# Reworking an antibody Fv against NusA

An arginine, set in a helix between a leucine and a histidine, stood out on the target, the probable transcription termination protein NusA of Halococcus morrhuae. The binder was an antibody Fv, with VH and VL each numbered sequentially. Every structure and binding effect here was computed, not measured.

Target: MRVTLSDTALRHIALFEDVTGASAVDCLVDDDRVCFLVATGEMSDAIGPDGTTVEQVEERLDKRVSLVENADTAELFVANALAPAVVHNVTISENASTVAYAEVDRADTGVAIGRDGETIETARRLAERQFDIDDIELA

Starting design: VH: EVQLVQSGAEVKKPGSSVKVSCKASGGTFSRYAIHWVRQAPGQGLEWMGGIIPILGRADYAQKFQGRVTITADESTTTAYMELSGLTSDDTAVYYCARDYYGSGFDYWGQGTTVTVSS VL: EIVLTQSPDFQSVTPKEKVTITCRASQRIGSYLHWYQQKPDQPPKLLIKYASQSISGVPSRFSGSGSGTDFTLTINGLEAEDAGTYYCHQSYSLPWTFGPGTKVDIK

The two are predicted to dock like this:
């Protein structure tokens, strides 16, 4: 999968990889936050003991940081992007548009949406970029 | 080990052009940006621009836009900086330096002295 | 364009003493600030990257701190070979810029 990365995203990825030793596959940059798509199996390196490594990244970027673990399938990817919400199942519908239907535990709907919708919007942006998924709907 | 070796000193007349080369060895050329920084006698460091060879994209400081051309040749692992319309204000030492996405200039060339005399 | 200022312009310091050099950015730049040492007739040498991250082969007496707009380079226990000019450099946004430099001499 190939995505286009802005100069800012590339600089943030370089800093992230230098601080954490983990690899980032993608990076979304907003005014007050940054989201890294972390290579499969490298989330613990990115987070570090008690979250201290990702906190160093936040300090150096002077922005809030979120992490999503990459996955080889669209279904697992969508579930990872909605973490820590419990996702029971993801179904991909490919009709006029490609929509992922994520069955989220009823208690976790708020977690999957996130404050001001940040989690679900981040998930949608990453899924579109990585898998050409047009939307994510919570079921 | 990474090494950047620049072409030799040049004396130029006002209105002419200069092209300085920077040959990289001992590392991956195509993924690292090569930047050009100059230093007039007794003055500080001034960023001119840079290029990422694999992307072929160059960025320039506005002050030099239109007068400077930065290029790279992957087959010879050499970057070039050409500055046109020279004036005495362009008398300086010109450095090439290696960068990975803004992580700091970890390797520098030895510098090329360009003297513009009227 | 992001302006970097440095203080002081010049320091004459007794060996083994502490040197403190400050750099201030005209806007917030996170930790996208780097420190270089330049000795006469030599290219600059990278000492600290990302405000505080050490560089392999650079003596541990060199350290950096700060984020946002205010940054400090510290030489804890100055050695004779540390004489030179020190520059800060921001890579937050183009055009990249350098501070005007701080000259450190041995008293």
């Amino acid at each position: 999968m190939r995505v286009t990365l802005s100069d800012t995203a590339l600089r943030h990825i370089a800093l992230f990889e230098d601080v954490t030793g983990a690899s980032a596959v993608d990076c979304l940059v907003d005014d007050d936050r940054v989201c890294f798509l972390v290579a499969t199996g490298e989330m613990s390196d990115a987070i570090g003991p008690d979250g201290t490594t990702v906190e160093q990244v936040e300090e150096r970027l002077d922005k809030r940081v979120s992490l999503v673990e990459n996955a080889d399938t669209a279904e697992l990817f969508v579930a990872n992007a909605l973490a820590p919400a419990v996702v029971h199942n993801v179904t991909i519908s490919e009709n006029a548009s490609t929509v992922a239907y994520a069955e989220v535990d009823r208690a976790d709907t708020g977690v999957a949406i996130g404050r001001d919708g940040e989690t679900i919007e981040t998930a949608r942006r990453l899924a579109e970029r990585q898998f050409d998924i047009d939307d994510i709907e919570l079921a | 080990e990474v090494q950047l070796v620049q072409s030799g000193a040049e004396v130029k007349k006002p209105g002419s052009s200069v092209k300085v080369s920077c040959k990289a060895s001992g590392g991956t050329f195509s993924r690292y940006a090569i930047h050009w920084v100059r230093q007039a006698p007794g003055q500080g460091l001034e960023w001119m621009g840079g290029i990422i060879p694999i992307l072929g994209r160059a960025d320039y400081a506005q002050k030099f836009q239109g007068r400077v051309t930065i290029t790279a040749d992957e087959s010879t692992t050499t970057a070039y900086m050409e500055l046109s319309g020279l004036t005495s204000d362009d008398t300086a030492v010109y450095y090439c330096a290696r960068d990975y996405y803004g992580s700091g200039f970890d390797y520098w060339g030895q510098g090329t002295t360009v003297t513009v005399s009227s | 364009e992001i302006v970097l200022t440095q203080s002081p312009d010049f320091q004459s310091v007794t060996p083994k003493e502490k040197v403190t050099i400050t750099c201030r950015a005209s806007q917030r730049i996170g930790s996208y600030l780097h420190w270089y040492q330049q000795k006469p007739d030599q290219p600059p040498k990278l000492l600290i990257k990302y405000a505080s991250q050490s560089i392999s082969g650079v003596p541990s007496r060199f350290s950096g701190s700060g984020s946002g707009t205010d940054f400090t380079l510290t030489i804890n226990g100055l050695e004779a070979e540390d004489a030179g000019t020190y520059y800060c450099h921001q890579s937050y946004s183009l055009p990249w810029t350098f501070g005007p430099g701080t000259k450190v001499d041995i008293k």

The starting design had no reliably modelled position on NusA.

## Mutant 1

VH histidine 35 in CDR-H1 was changed to glycine, and VH arginine 57 in CDR-H2 to tyrosine. Neither original residue had assignable contacts. Under these changes, predicted affinity held steady at its poor starting level. Removing one ring and trading a positive charge for another ring left the placement uncertain, and the starting design was kept.

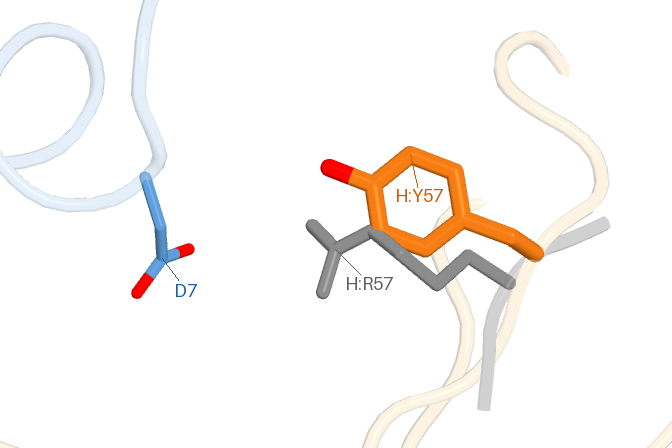
VH arginine 57 to tyrosine near target Asp7, with the old side chain gray, the new one orange and the target blue. Each close-up shows one of several predicted models, with close polar atoms joined by dashes; some don't hold up in repeat predictions, and the text doesn't count them.

## Mutant 2

VH histidine 35 to glycine was paired with VL serine 93 to aspartate in CDR-L3, again with no known contacts beforehand. What the pair did to predicted binding was leave it just as poor. The added negative charge brought no settled interface, and neither change was retained.

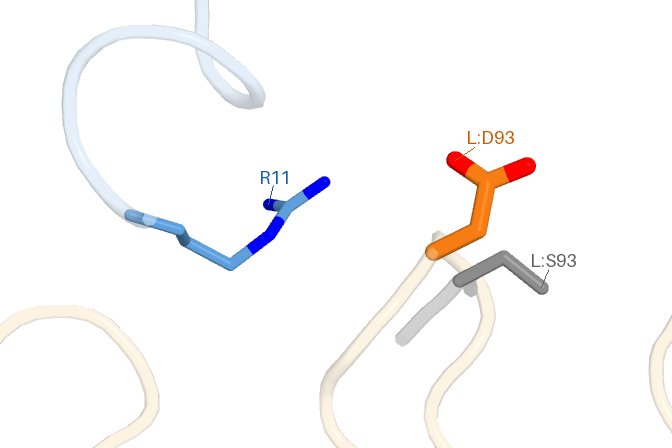
VL serine 93 to aspartate, shown with target Arg11.

## Mutant 3

VH histidine 35 to glycine came with two CDR-H2 changes, VH glycine 50 to glutamate and aspartate 59 to lysine. What the old residues touched was unknown. The computed verdict was an equivalent, still poor binder. Rearranging the loop's charges produced no dependable complex, so the starting design stayed.

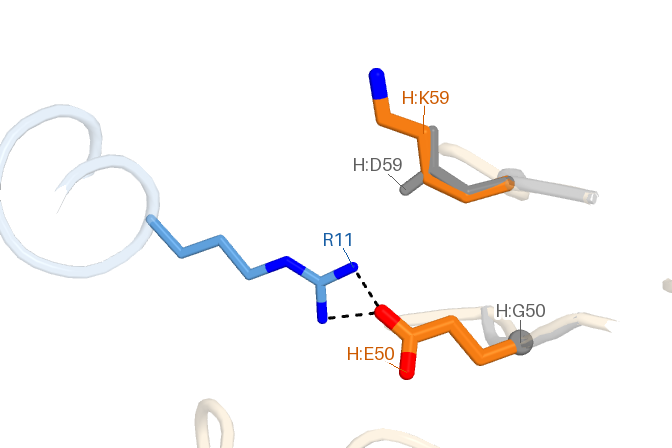
VH glycine 50 to glutamate and aspartate 59 to lysine near target Arg11, with the old binder superimposed on the new pose.

## Mutant 4

VH histidine 35 to glycine was combined with VL leucine 94 to histidine in CDR-L3, both at positions without defined partners. This mutant's predicted affinity remained poor. It nevertheless became the best design so far, carrying both changes forward, although no contacts explained the preference.

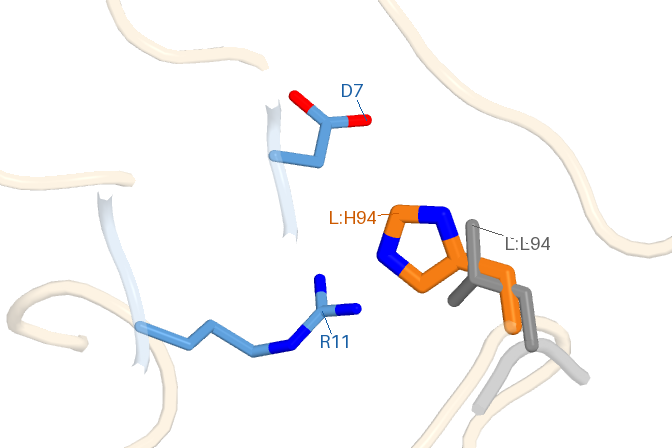
VL leucine 94 to histidine, shown with target Asp7 and Arg11.

## Mutant 5

In CDR-L3, whose contacts were still unresolved, VL serine 93 was changed to glutamate and histidine 94 back to leucine. Under these changes, expected affinity stayed low. Like aspartate before it, glutamate at VL position 93 did not settle the Fv on the target, and the mutant was dropped.

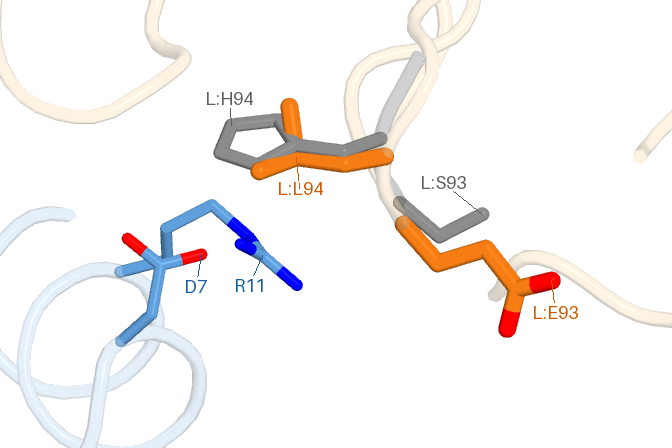
VL histidine 94 to leucine and serine 93 to glutamate, with target Asp7 and Arg11.

## Mutant 6

VH alanine 33 to tyrosine in CDR-H1 accompanied VL histidine 94 to leucine. Neither outgoing residue had an identifiable partner. The effect was to leave modelled binding as poor as before. The extra aromatic surface yielded no trustworthy placement, and the best design so far stood.

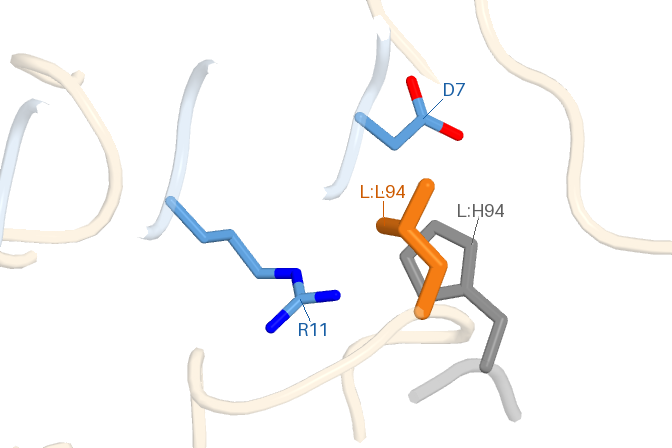
VL histidine 94 to leucine beside target Asp7 and Arg11.

## Mutant 7

VL glycine 30 in CDR-L1 was changed to alanine, along with VL histidine 94 to leucine. Prior contacts were again undefined. The predicted verdict was an equally poor binder. Alanine restricts a backbone more than glycine does, but the complex remained uncertain, and the changes were set aside.

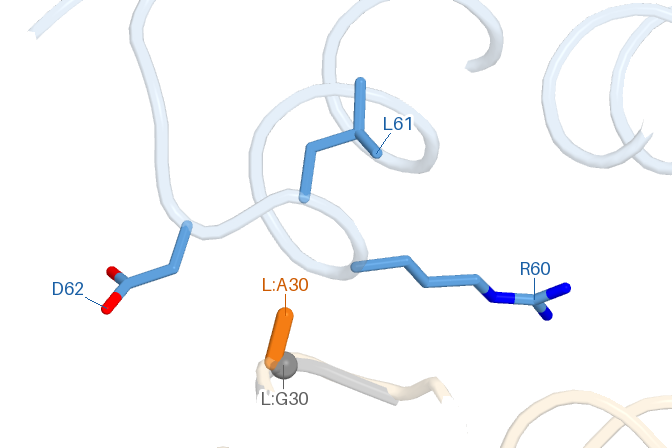
VL glycine 30 to alanine, with target Arg60, Leu61 and Asp62.

## Mutant 8

VH glycine 50 was changed to arginine. In VL, serine 52 went to aspartate in CDR-L2, while serine 93 went to aspartate, histidine 94 to leucine and tryptophan 96 to tyrosine in CDR-L3. None had established contacts. This mutant's predicted affinity increased, and it became the best design so far.

Its placement was still too uncertain for contacts to explain the gain. In later models VL Asp52 formed a salt bridge with target Arg60, and VL Tyr96 lay against target Arg11. Those pairings may have begun to help here, but no change was tested alone.

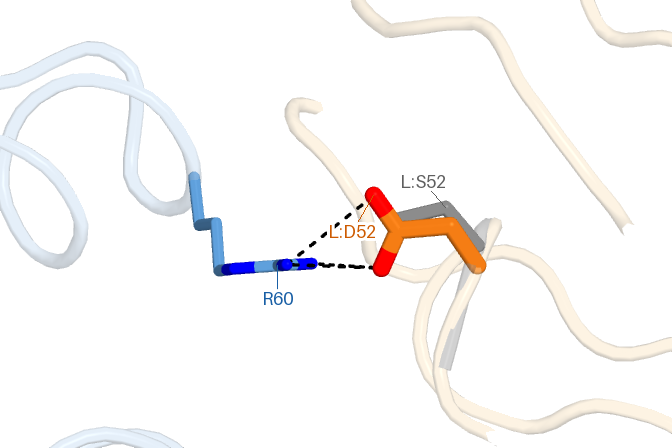
VL serine 52 to aspartate, shown with target Arg60.

## Mutant 9

In VH, alanine 33 was changed to asparagine, arginine 50 to tyrosine and aspartate 59 to tyrosine. In CDR-L3, VL histidine 89 went to glutamine and leucine 94 to threonine. The old residues could not be placed against the target. Under these changes, predicted affinity rose sharply, and all were carried forward.

A defined interface now appeared. VH Tyr50 hydrogen-bonded to target Arg11, and VH Tyr59 rested against target Asp7. VL Thr94 only grazed those two target residues, while VH Asn33 and VL Gln89 made no lasting contact. Plausibly, the tyrosines relieved two charge mismatches, an arginine facing Arg11 and an aspartate facing Asp7, though the gain belonged to the whole set.

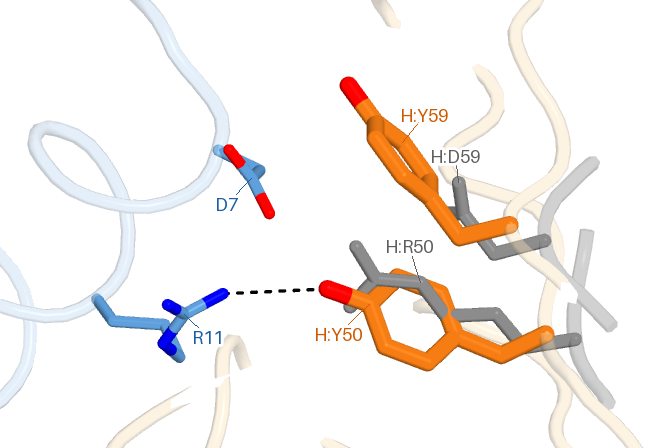
VH arginine 50 to tyrosine and aspartate 59 to tyrosine, with target Asp7 and Arg11.

## Mutant 10

VH tyrosine 59, which lay against target Asp7, was changed to arginine. VL aspartate 93, salt-bridged to target Arg11, went to glutamate. Three VH residues without persistent contacts also changed: glycine 27 to tyrosine in CDR-H1, alanine 58 to threonine in CDR-H2 and aspartate 99 to glutamate in CDR-H3. What this set did to predicted binding was strengthen it, making this the best design so far.

VH Arg59 kept the packing against target Asp7 and added a salt bridge. Asp7 also gained a hydrogen bond from VH Tyr50 and a salt bridge from VH Arg57, which bonded to the backbone of target Leu5 as well. Meanwhile, VL Glu93 merely brushed target Arg11, and VH Ile52 and Leu55 lost their packing against target Asp7 and Leu10, respectively. The other three new residues had no steady partners. The polar network around the Asp7 carboxylate probably outweighed the losses, although individual contributions were not separated.

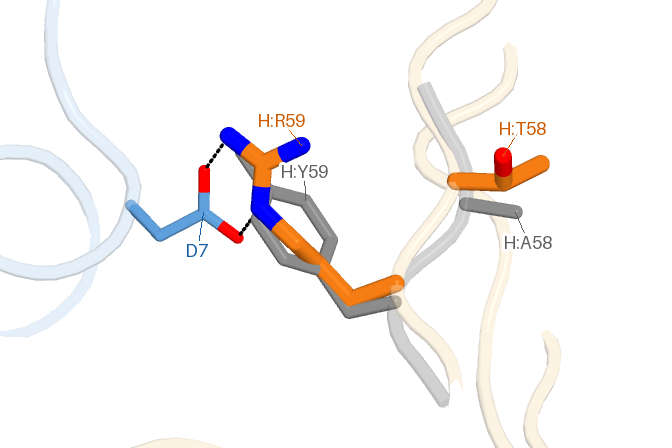
VH tyrosine 59 to arginine and alanine 58 to threonine near target Asp7.

## Mutant 11

VH tyrosine 50, which hydrogen-bonded to target Asp7 and Arg11, was changed to histidine. The computed verdict was an impaired binder, and tyrosine was kept.

VH His50 made no stable contact, and VL Tyr32 lost its hydrogen bond to the backbone of target His12. Histidine was probably too short to replace the tyrosine hydroxyl, which can donate a hydrogen bond to a carboxylate while accepting one from arginine.

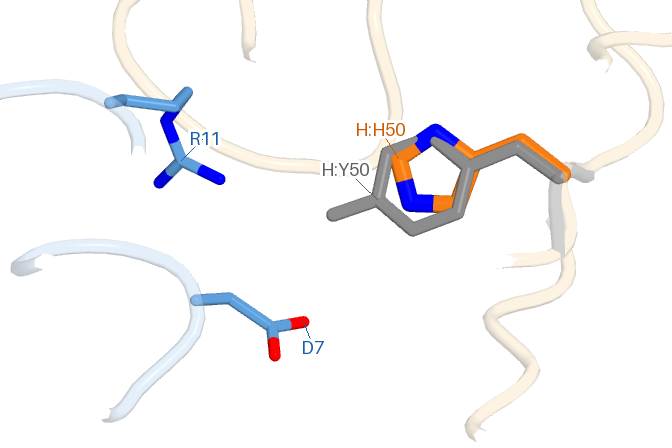
VH tyrosine 50 to histidine, with target Asp7 and Arg11.

## Mutant 12

VH isoleucine 54 in CDR-H2, which had no regular target contact, was changed to serine. VL tyrosine 92 in CDR-L3, whose backbone hydrogen-bonded to target Arg11, went to tryptophan. This mutant's predicted affinity decreased greatly, and it was discarded.

The Fv no longer had a reliable position. A backbone bond needs no particular side chain, but the bulkier indole may have distorted the loop presenting it. This mutant alone could not distinguish that from an effect of the serine.

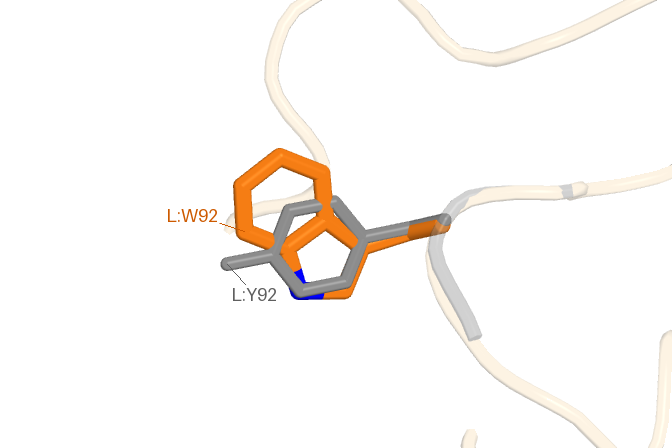
VL tyrosine 92 to tryptophan, with the old binder superimposed on the new pose and no target residue near enough to draw.

## Mutant 13

VH tyrosine 101 in CDR-H3, which lay against target Leu10, was changed to methionine, and VL tyrosine 32 in CDR-L1 to valine. VL Tyr32 had nestled among target Arg11, His12, Leu15 and Leu61, hydrogen-bonding to the backbones of the first two and to the His12 side chain. Under these changes, predicted affinity fell steeply, and both tyrosines were retained.

VH Met101 packed against target Leu10 and Ala14, but VL Val32 only skimmed target Leu15 and Arg60. VH Arg57 lost its bonds to target Leu5 and Asp7, and VL Lys49 its salt bridge to target Asp18. New packing of VH Tyr50 and Ile52 against Asp7 did not compensate. Valine, short and lacking a hydroxyl, seemed the likelier cause, though it was not tested separately.

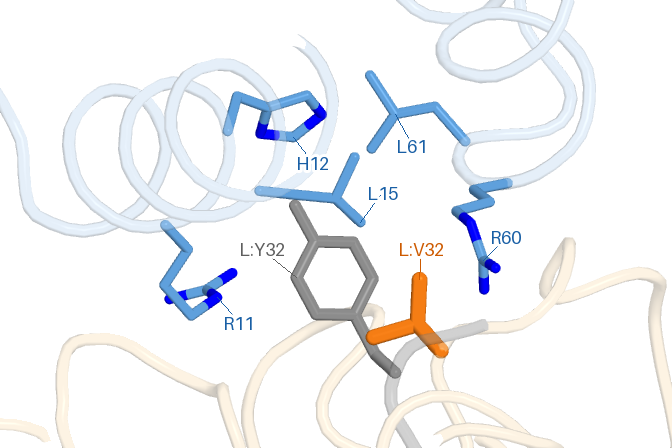
VL tyrosine 32 to valine, with target Arg11, His12, Leu15, Arg60 and Leu61.

## Mutant 14

VH isoleucine 54, without a steady partner, was again changed to serine. VL glutamine 53 in CDR-L2, hydrogen-bonded to target Asp18, went to lysine. What the pair did to predicted binding was leave it about the same, and neither was adopted.

VH Ser54 made no lasting contact. VL Lys53 packed against target Asp18 and formed a salt bridge with it, but also approached target Arg60, whose like charge may have cancelled the benefit. The apparent tolerance of serine here pointed toward tryptophan as the trouble in mutant 12.

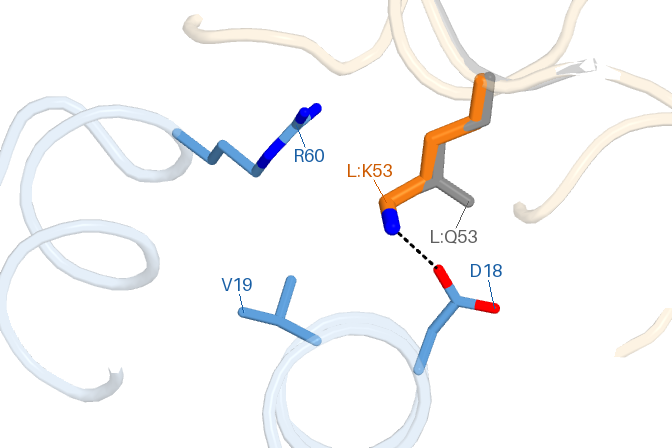
VL glutamine 53 to lysine, with target Asp18, Val19 and Arg60.

## The final design

Mutant 10 was the best overall, with a confidently modelled interface and far better predicted binding than the start. Its changed residues were VH Tyr27, Asn33, Gly35, Tyr50, Thr58, Arg59 and Glu99, and VL Asp52, Gln89, Glu93, Thr94 and Tyr96.

Final sequence: VH: EVQLVQSGAEVKKPGSSVKVSCKASGYTFSRYNIGWVRQAPGQGLEWMGYIIPILGRTRYAQKFQGRVTITADESTTTAYMELSGLTSDDTAVYYCAREYYGSGFDYWGQGTTVTVSS VL: EIVLTQSPDFQSVTPKEKVTITCRASQRIGSYLHWYQQKPDQPPKLLIKYADQSISGVPSRFSGSGSGTDFTLTINGLEAEDAGTYYCQQSYETPYTFGPGTKVDIK

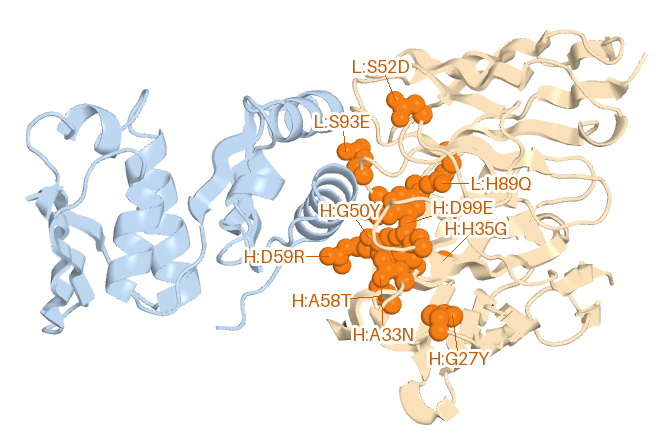
The whole final complex, with the target pale blue, the binder pale orange and side chains that differ from the start as orange spheres.

## What NusA wanted from a binder

Around target Asp7, the predictions favored arginines at VH 57 and 59, with a tyrosine at VH 50 reaching both Asp7 and Arg11. Target Arg11 was held by neutral groups, including the backbones of VL Ser91 and Tyr92 and the ring of VL Tyr96.

Tyrosines also covered the helical surface. VL Tyr32 combined broad packing with hydrogen bonds, while VH Tyr100, VH Tyr101 and VL Tyr50 met target Ala14, Leu10 and Leu15, respectively. Complementary polar residues completed the interface: VL Arg28 with target Asp62, VL Ser31 and Asp52 with target Arg60, and VL Gln53 and framework Lys49 with target Asp18.

The predictions argued against histidine at VH 50 and, less directly, against a small side chain at VL 32 or tryptophan at VL 92. They gave no reason to add positive charge at VL 53, where target Arg60 lay close to the acidic partner.